# Design review of a minibinder against Burkholderia VirK

The target is the VirK protein from Burkholderia.

Target sequence: MIAAAYGACLFGSSLAAAQQIPQYQQLRNQLLAGAAVTSLFHPHQCAPSSKPETAVERPNLLGGLKIQEFMVIPQNDGERIAYSSRHFTIRPDGTPTIEFIQYQVMSNGSAAVSVQALSPTTYQPLPGSATPAIYQCTLGKGLRFSSDLTEQSNPH

Starting binder sequence: MELPPDLRIRVFRNKNGDYNVAVEFDEPSDIDMVFPFSEFIDGDLFVLVPIRIGDKVYRYFFRIRRR

Folding the sequences together gives this model.
Amino acid sequence: MIAAAYGACLFGSSLAAAQQIPQYQQLRNQLLAGAAVTSLFHPHQCAPSSKPETAVERPNLLGGLKIQEFMVIPQNDGERIAYSSRHFTIRPDGTPTIEFIQYQVMSNGSAAVSVQALSPTTYQPLPGSATPAIYQCTLGKGLRFSSDLTEQSNPH
Amino acid sequence: MELPPDLRIRVFRNKNGDYNVAVEFDEPSDIDMVFPFSEFIDGDLFVLVPIRIGDKVYRYFFRIRRR
Repeated sequence: MIAAAYGACLFGSSLAAAQQIPQYQQLRNQLLAGAAVTSLFHPHQCAPSSKPETAVERPNLLGGLKIQEFMVIPQNDGERIAYSSRHFTIRPDGTPTIEFIQYQVMSNGSAAVSVQALSPTTYQPLPGSATPAIYQCTLGKGLRFSSDLTEQSNPH
Repeated sequence: MELPPDLRIRVFRNKNGDYNVAVEFDEPSDIDMVFPFSEFIDGDLFVLVPIRIGDKVYRYFFRIRRR
């Protein structure tokens, strides 16, 4: 029976497939195969979408994030993958900070990263962080991915 | 006044016993806030998927029993 081949052929002819760049396709395939994928965000290789209220400098590389929960969201003109992280850090001036970071990677290779800095004791924005910092990135430059060698595992 | 979209959850077990959670939507959507979260509680995996579309917030909740 080749019924599965028919379904794959129908989906393979969509305009979304024509608009997916290879790096997006690789990320998508790795995540949907259950691979352990690490996201690497380099904010200095991205364009900020607004003037910062403060001159808080981010490091050249924000550490890797293993993507544990992700969403695949179809669009009229493509697709995007979204994921997020929350982590505790200490700024260079010693301020304890919770960062909520949201990532959206579009199938055309553009990406947006939103960083919200909050106080760990009040969950209110830190001074100078009333709105999230937004970075416009390009997949493969300011936002990159690495994965371990994928092993076939049985989903439970 | 939009009805919340349908979605599906898939859970993958990684090498070394870790896991991934895929949240897949059936139809195109203008979701502008994404923060899926999962945690084991008493051996079950709970997945919370808050999303925002325009002014509306939708919260999806799943319990996946271990077996």

Every structure and every effect on binding described here is computed from a model of the interface, not measured.

## The binder's second strand and the loop beyond it

The first step is E27F, at a binder loop glutamate that only grazes target P74. As a variant of the starting design, which serves as the initial reference, E27F is a weaker predicted binder. The phenylalanine also hardly reaches P74, so the contacts do not explain the loss.

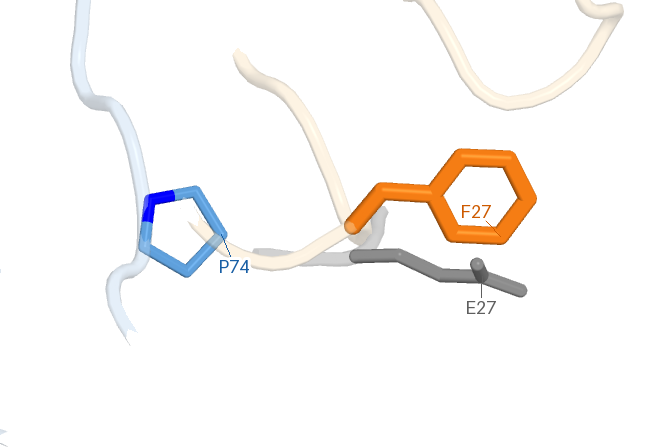
E27F beside target P74, with the old side chain in gray, the new one in orange and the target in blue. Dashes in these pictures mark polar contacts in a single prediction; a bond that most other predictions lack is treated as absent in the text.

In the binder's second strand, N20 hydrogen-bonds to target K66 and to the backbone of target A35. The binder is modified through N20D, and its predicted affinity falls. Aspartate forms a salt bridge with K66 but loses the backbone bond. It lacks asparagine's ability to donate a hydrogen bond, which may matter more here than pairing charges.

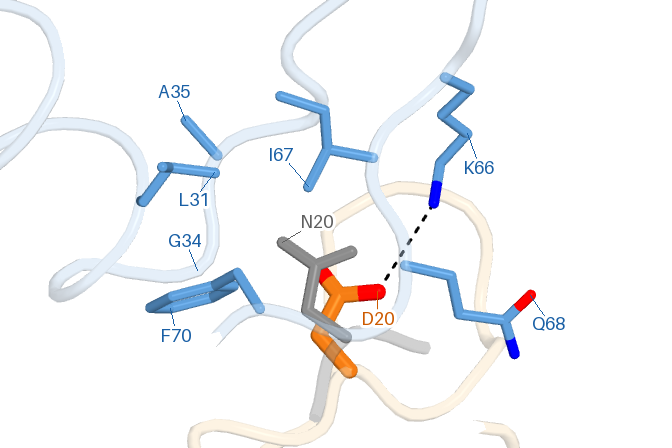
N20D with target G34, A35, K66 and Q68.

V23Y replaces a valine that rests against target M71 and pairs its backbone with those of target F70 and V72. The variant is expected to bind less strongly. Tyrosine keeps these contacts and reaches target E69, but binder F35, P36 and S38 lose packing against target S84, M71 and E69, respectively. The ring probably displaces its neighbours.

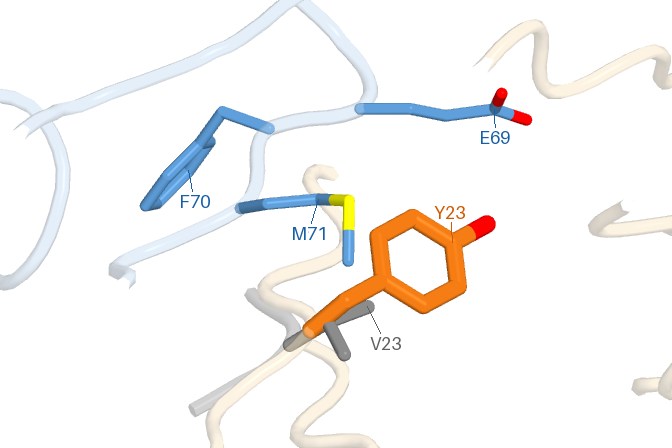
V23Y with target E69, F70 and M71.

## The flanks of the paired strands

F37H changes a phenylalanine in the binder's fourth strand that has only marginal contact with target E69 and R86. The binder with F37H is a comparable hit in the prediction, and the reference keeps F37. Histidine merely brushes E69, suggesting that neither ring contributes much.

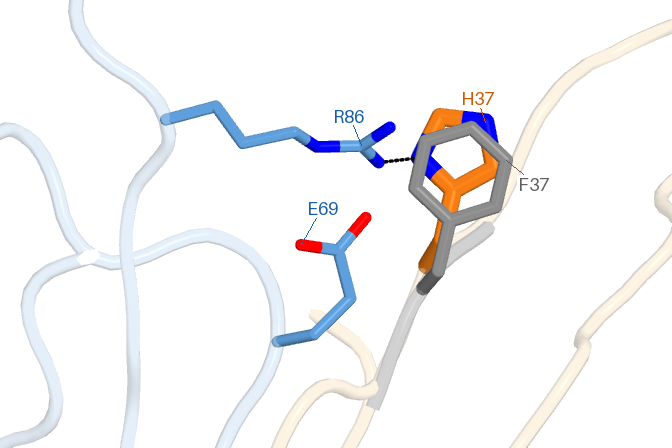
F37H with target E69 and R86.

N20R returns to the asparagine that bonds to target K66 and the target A35 backbone. As a variant of the reference, N20R is a stronger predicted binder, and it is carried forward. Arginine hydrogen-bonds to the backbone of target G34 and A35 and lies against target A35, A36 and Q68. A long side chain rich in donors seems to suit this target loop.

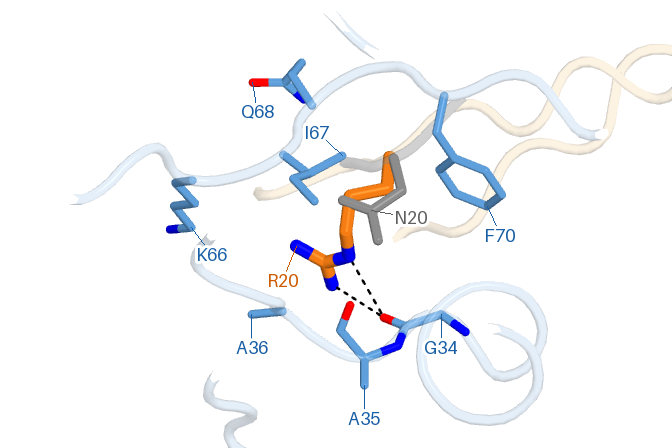
N20R with target G34, A35, A36 and Q68.

Binder P36 sits in a loop, against target E69 and M71. With the substitution P36G, computed affinity rises, and the reference now carries both R20 and G36. The proline's packing is gone, but the glycine backbone hydrogen-bonds to target S84. Elsewhere, binder D18 loses its salt bridge with target K66, and binder I31 and V34 lose contact with target I73 and A82, respectively. A small, flexible residue may let the loop settle well enough to outweigh these losses.

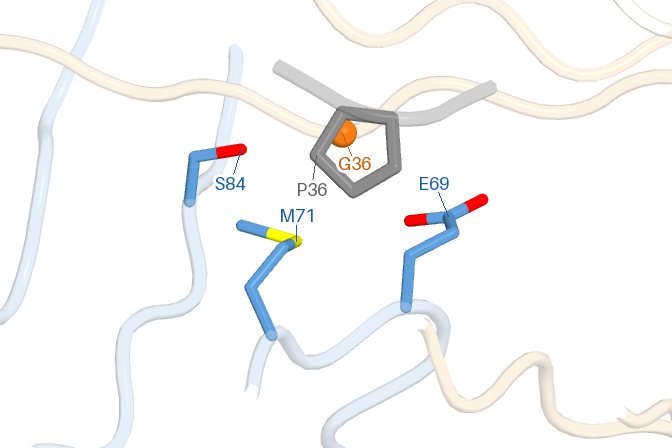
P36G with target E69, M71 and S84.

## Packing around the target's strands

A22V enlarges a second-strand alanine that touches target F70. This variant is predicted to bind less strongly. Valine still meets F70, and binder R20 gains contact with target Q68, so the contacts offer no clear cause.

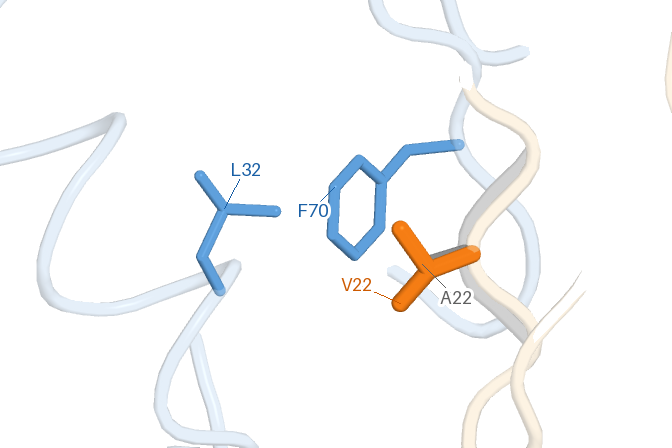
A22V with target L32 and F70.

F35W alters a binder loop residue that lies against target S84, F100 and Q102. The binder with F35W is modelled as a hit on a par with the reference, which retains F35. Tryptophan keeps the same partners and adds target I101. Phenylalanine apparently already supplies the useful aromatic surface.

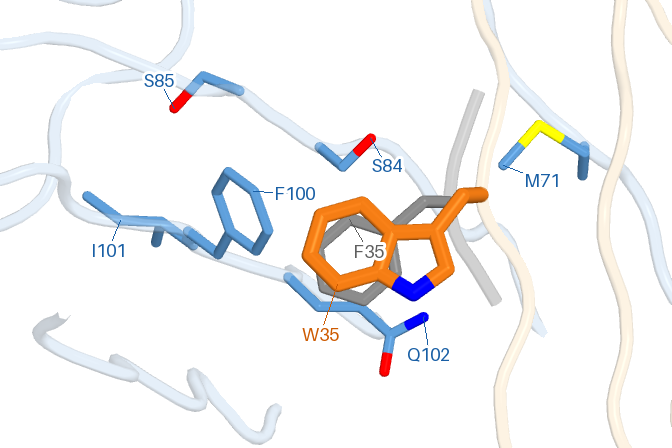
F35W with target S84, F100, I101 and Q102.

The next step combines F12Q and F25M. Binder F12, in the first strand, covers target L32, A33 and G34, while binder F25 touches target M71 and I73 and pairs with the backbone of target V72. Relative to the reference, this variant is a far weaker predicted binder. Q12 loses L32, and M25 touches target I73 and P74 but gives up M71 and the backbone pairing. Binder R20 also loses its bond to G34 and sits near the like charge of target K66. Poorer hydrophobic cover and shorter strand pairing are plausible causes, though the substitutions cannot be judged separately.

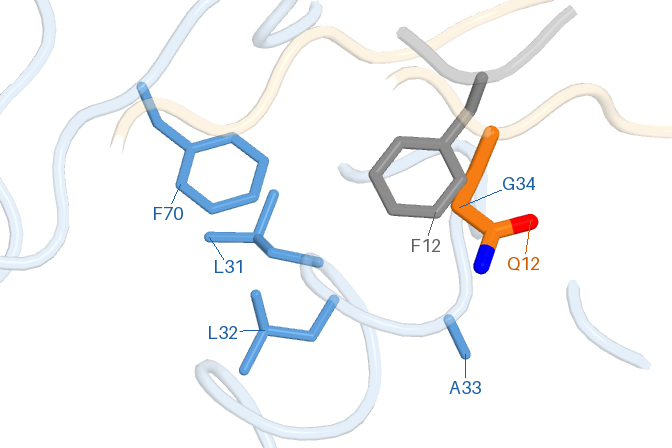
F12Q with target L32, A33 and G34.

R20M and A22F together replace the arginine bonded to the backbone of target G34 and A35 and the alanine against target F70. When the binder is modified in this way, its predicted affinity falls sharply. M20 rests on F70 without those hydrogen bonds, and F22 meets target L32, F70 and V72. The pose shifts, and binder Y19 loses its backbone bond to target Q68. The missing donors, the added bulk or both could be responsible.

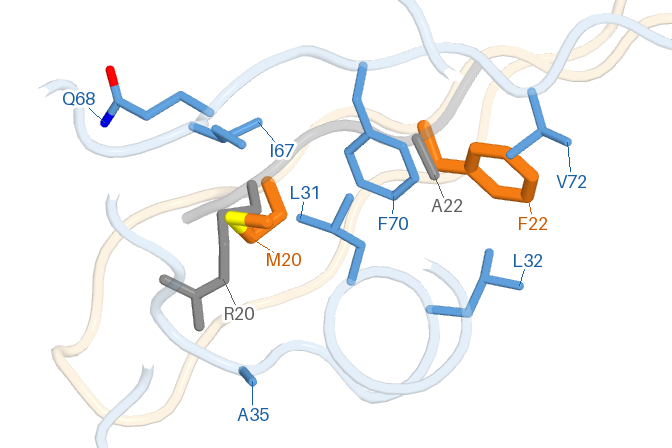
R20M and A22F with target L32, A35, F70 and V72.

Y19N replaces a second-strand tyrosine that lies along target Q68 and bonds to it through the backbone. The Y19N variant is expected to bind less strongly. Asparagine scarcely reaches Q68 and the bond disappears, suggesting that the ring helps hold this end of the strand in place.

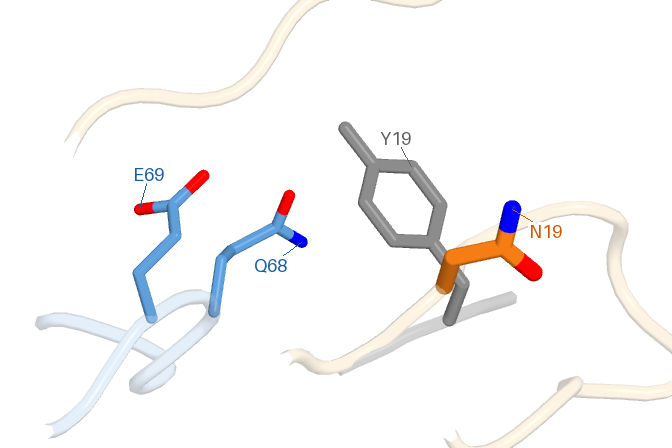
Y19N with target Q68 and E69.

## The surface around target E69, M71 and S84

V21Y and G36Y come in one step. Binder V21 touches target E69 and pairs with the backbone of target Q68 and F70, while binder G36 bonds to target S84. The binder with both tyrosines is a far weaker predicted hit than the reference. It cannot be placed reliably on the target, so its new contacts are unknown. Crowding is plausible, but cannot be assigned to either position.

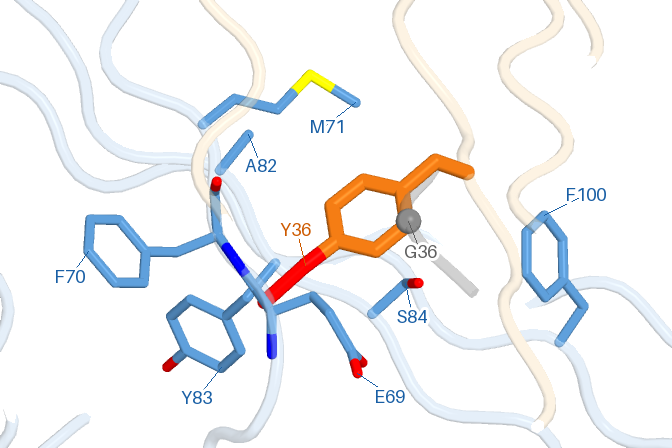
G36Y with target E69, M71, S84 and F100.

V34L lengthens a third-strand valine that sits against target M71 and I73 and makes a backbone hydrogen bond to target Q102. As a variant of the reference, V34L is a much weaker computed binder. Leucine loses these interactions and only skims target S84, F100 and Q102, while binder F35 comes away from S84 and Q102. Valine's compact, beta-branched shape probably helps seat this segment.

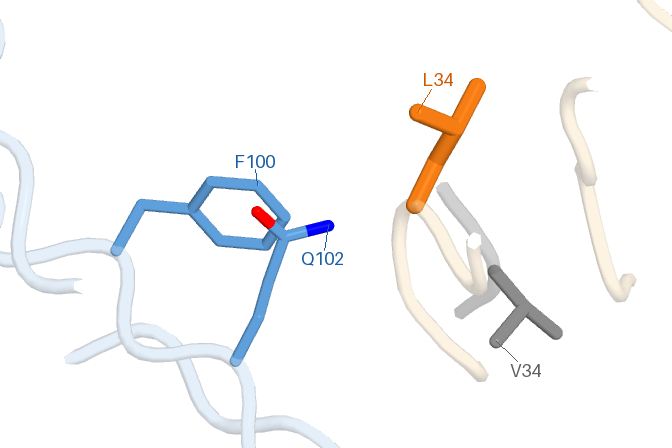
V34L with target F100 and Q102, the old binder overlaid on the new pose.

V23L revisits the valine that touches target M71 and pairs with target F70 and V72. Through this substitution, modelled affinity drops steeply. Leucine keeps the local contacts, but binder V34 loses M71, and binder R20 loses its bond to target G34 and lies near target K66. As with tyrosine, the harm seems to pass through other residues. Leucine is smaller than tyrosine, so its heavy cost suggests that shape matters as well as size.

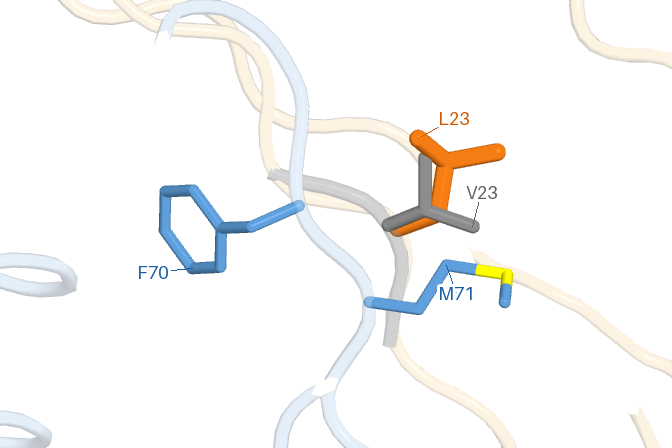
V23L with target F70 and M71.

G36K adds a long, charged side chain where the binder backbone bonds to target S84. The variant is predicted to bind far less strongly. Lysine lies against target E69 without forming a salt bridge, the S84 bond is lost, and binder F35 also leaves S84. This supports the inference that the loop fits best with no side chain at position 36.

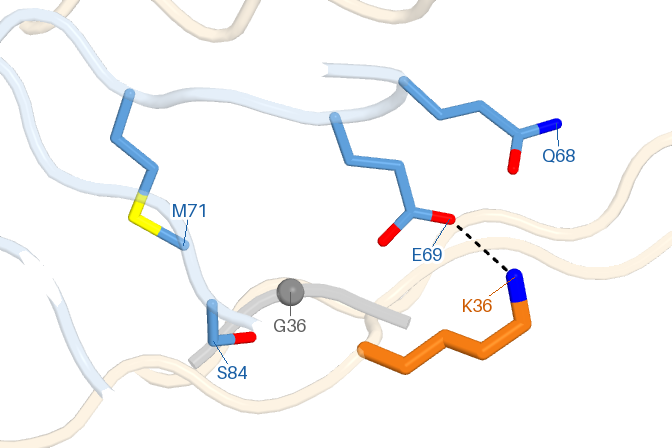
G36K with target E69, M71 and S84.

## The target's G34 loop and the patch around R86 and F100

R20N is paired with F35L. Binder R20 bonds to the backbone of target G34 and A35, and binder F35 contacts target S84, F100 and Q102. The binder with this pair is a weaker predicted hit than the reference. N20 keeps the backbone bonds and adds a bond to target K66, but loses arginine's packing against target A35 and A36. L35 retains only F100. Reduced packing at either site could explain the result.

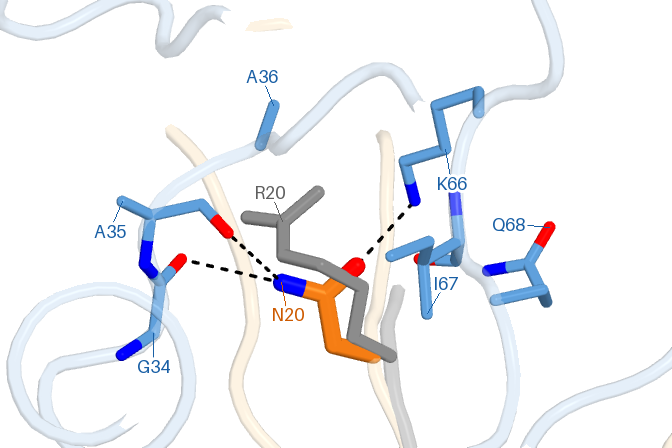
R20N with target G34, A35, A36 and K66.

R20N is next paired with F37E, changing the same arginine and a phenylalanine that just brushes target E69, S84 and R86. As a variant of the reference, this pair gives a stronger predicted binder, and both substitutions are kept. N20 bonds to the backbone of target L31 and A35 and touches target G34 and F70, while E37 forms a salt bridge with R86. The pose shifts: binder N14 and S29 gain hydrogen bonds to target G34 and R80, respectively, and binder M33 meets target F100, while binder F12 and F25 lose some packing. The charge pair and the new seating may both help, but neither substitution is tested alone on this reference.

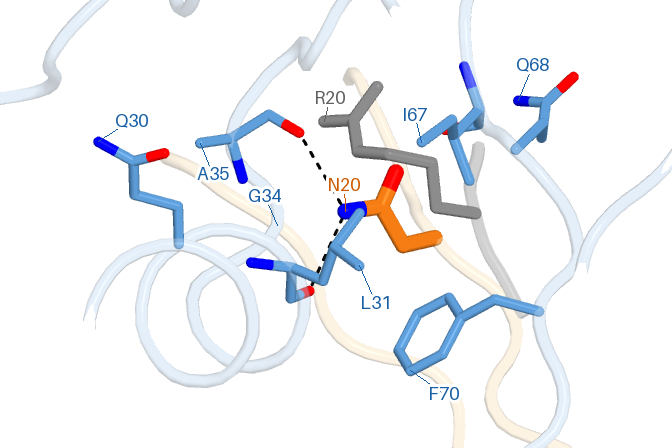
R20N with target L31, G34, A35 and F70.

## The interface as a whole

The best design overall is: MELPPDLRIRVFRNKNGDYNVAVEFDEPSDIDMVFGESEFIDGDLFVLVPIRIGDKVYRYFFRIRRR

It differs from the start by P36G and F37E, since position 20 has returned to asparagine. It is predicted to bind far better than the starting design, and its interface is modelled with confidence.

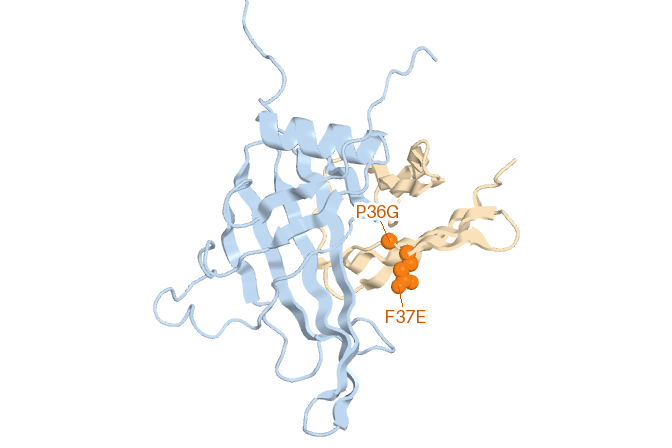
The whole final complex, with the target in pale blue, the binder in pale orange and the side chains that differ from the start as orange spheres.

The predictions favor a binder strand whose V21, V23 and F25 pair backbone to backbone with target Q68, F70 and V72. Along it, they prefer tyrosine to asparagine at position 19, a small alanine at 22 and a compact valine at 23. Binder position 20 does best with a hydrogen-bond donor, asparagine or arginine, facing the target backbone around A35.

Beside that strand, the predictions favor valine at binder position 34 against target M71, an aromatic ring at 35 against target F100, and glycine at 36. The best design also sets binder E37 opposite target R86, keeps binder F12 on target L32, and gathers binder M33, F35, P50 and R59 around target Y123, although these contributions are not isolated.

The predictions disfavor larger side chains at binder positions 22, 23, 34 and 36, even a change as mild as valine to leucine at 23 or 34. They also disfavor aspartate at 20 and phenylalanine at 27. An added contact is no guarantee of better predicted binding, especially when it costs a backbone hydrogen bond or a neighbour's packing.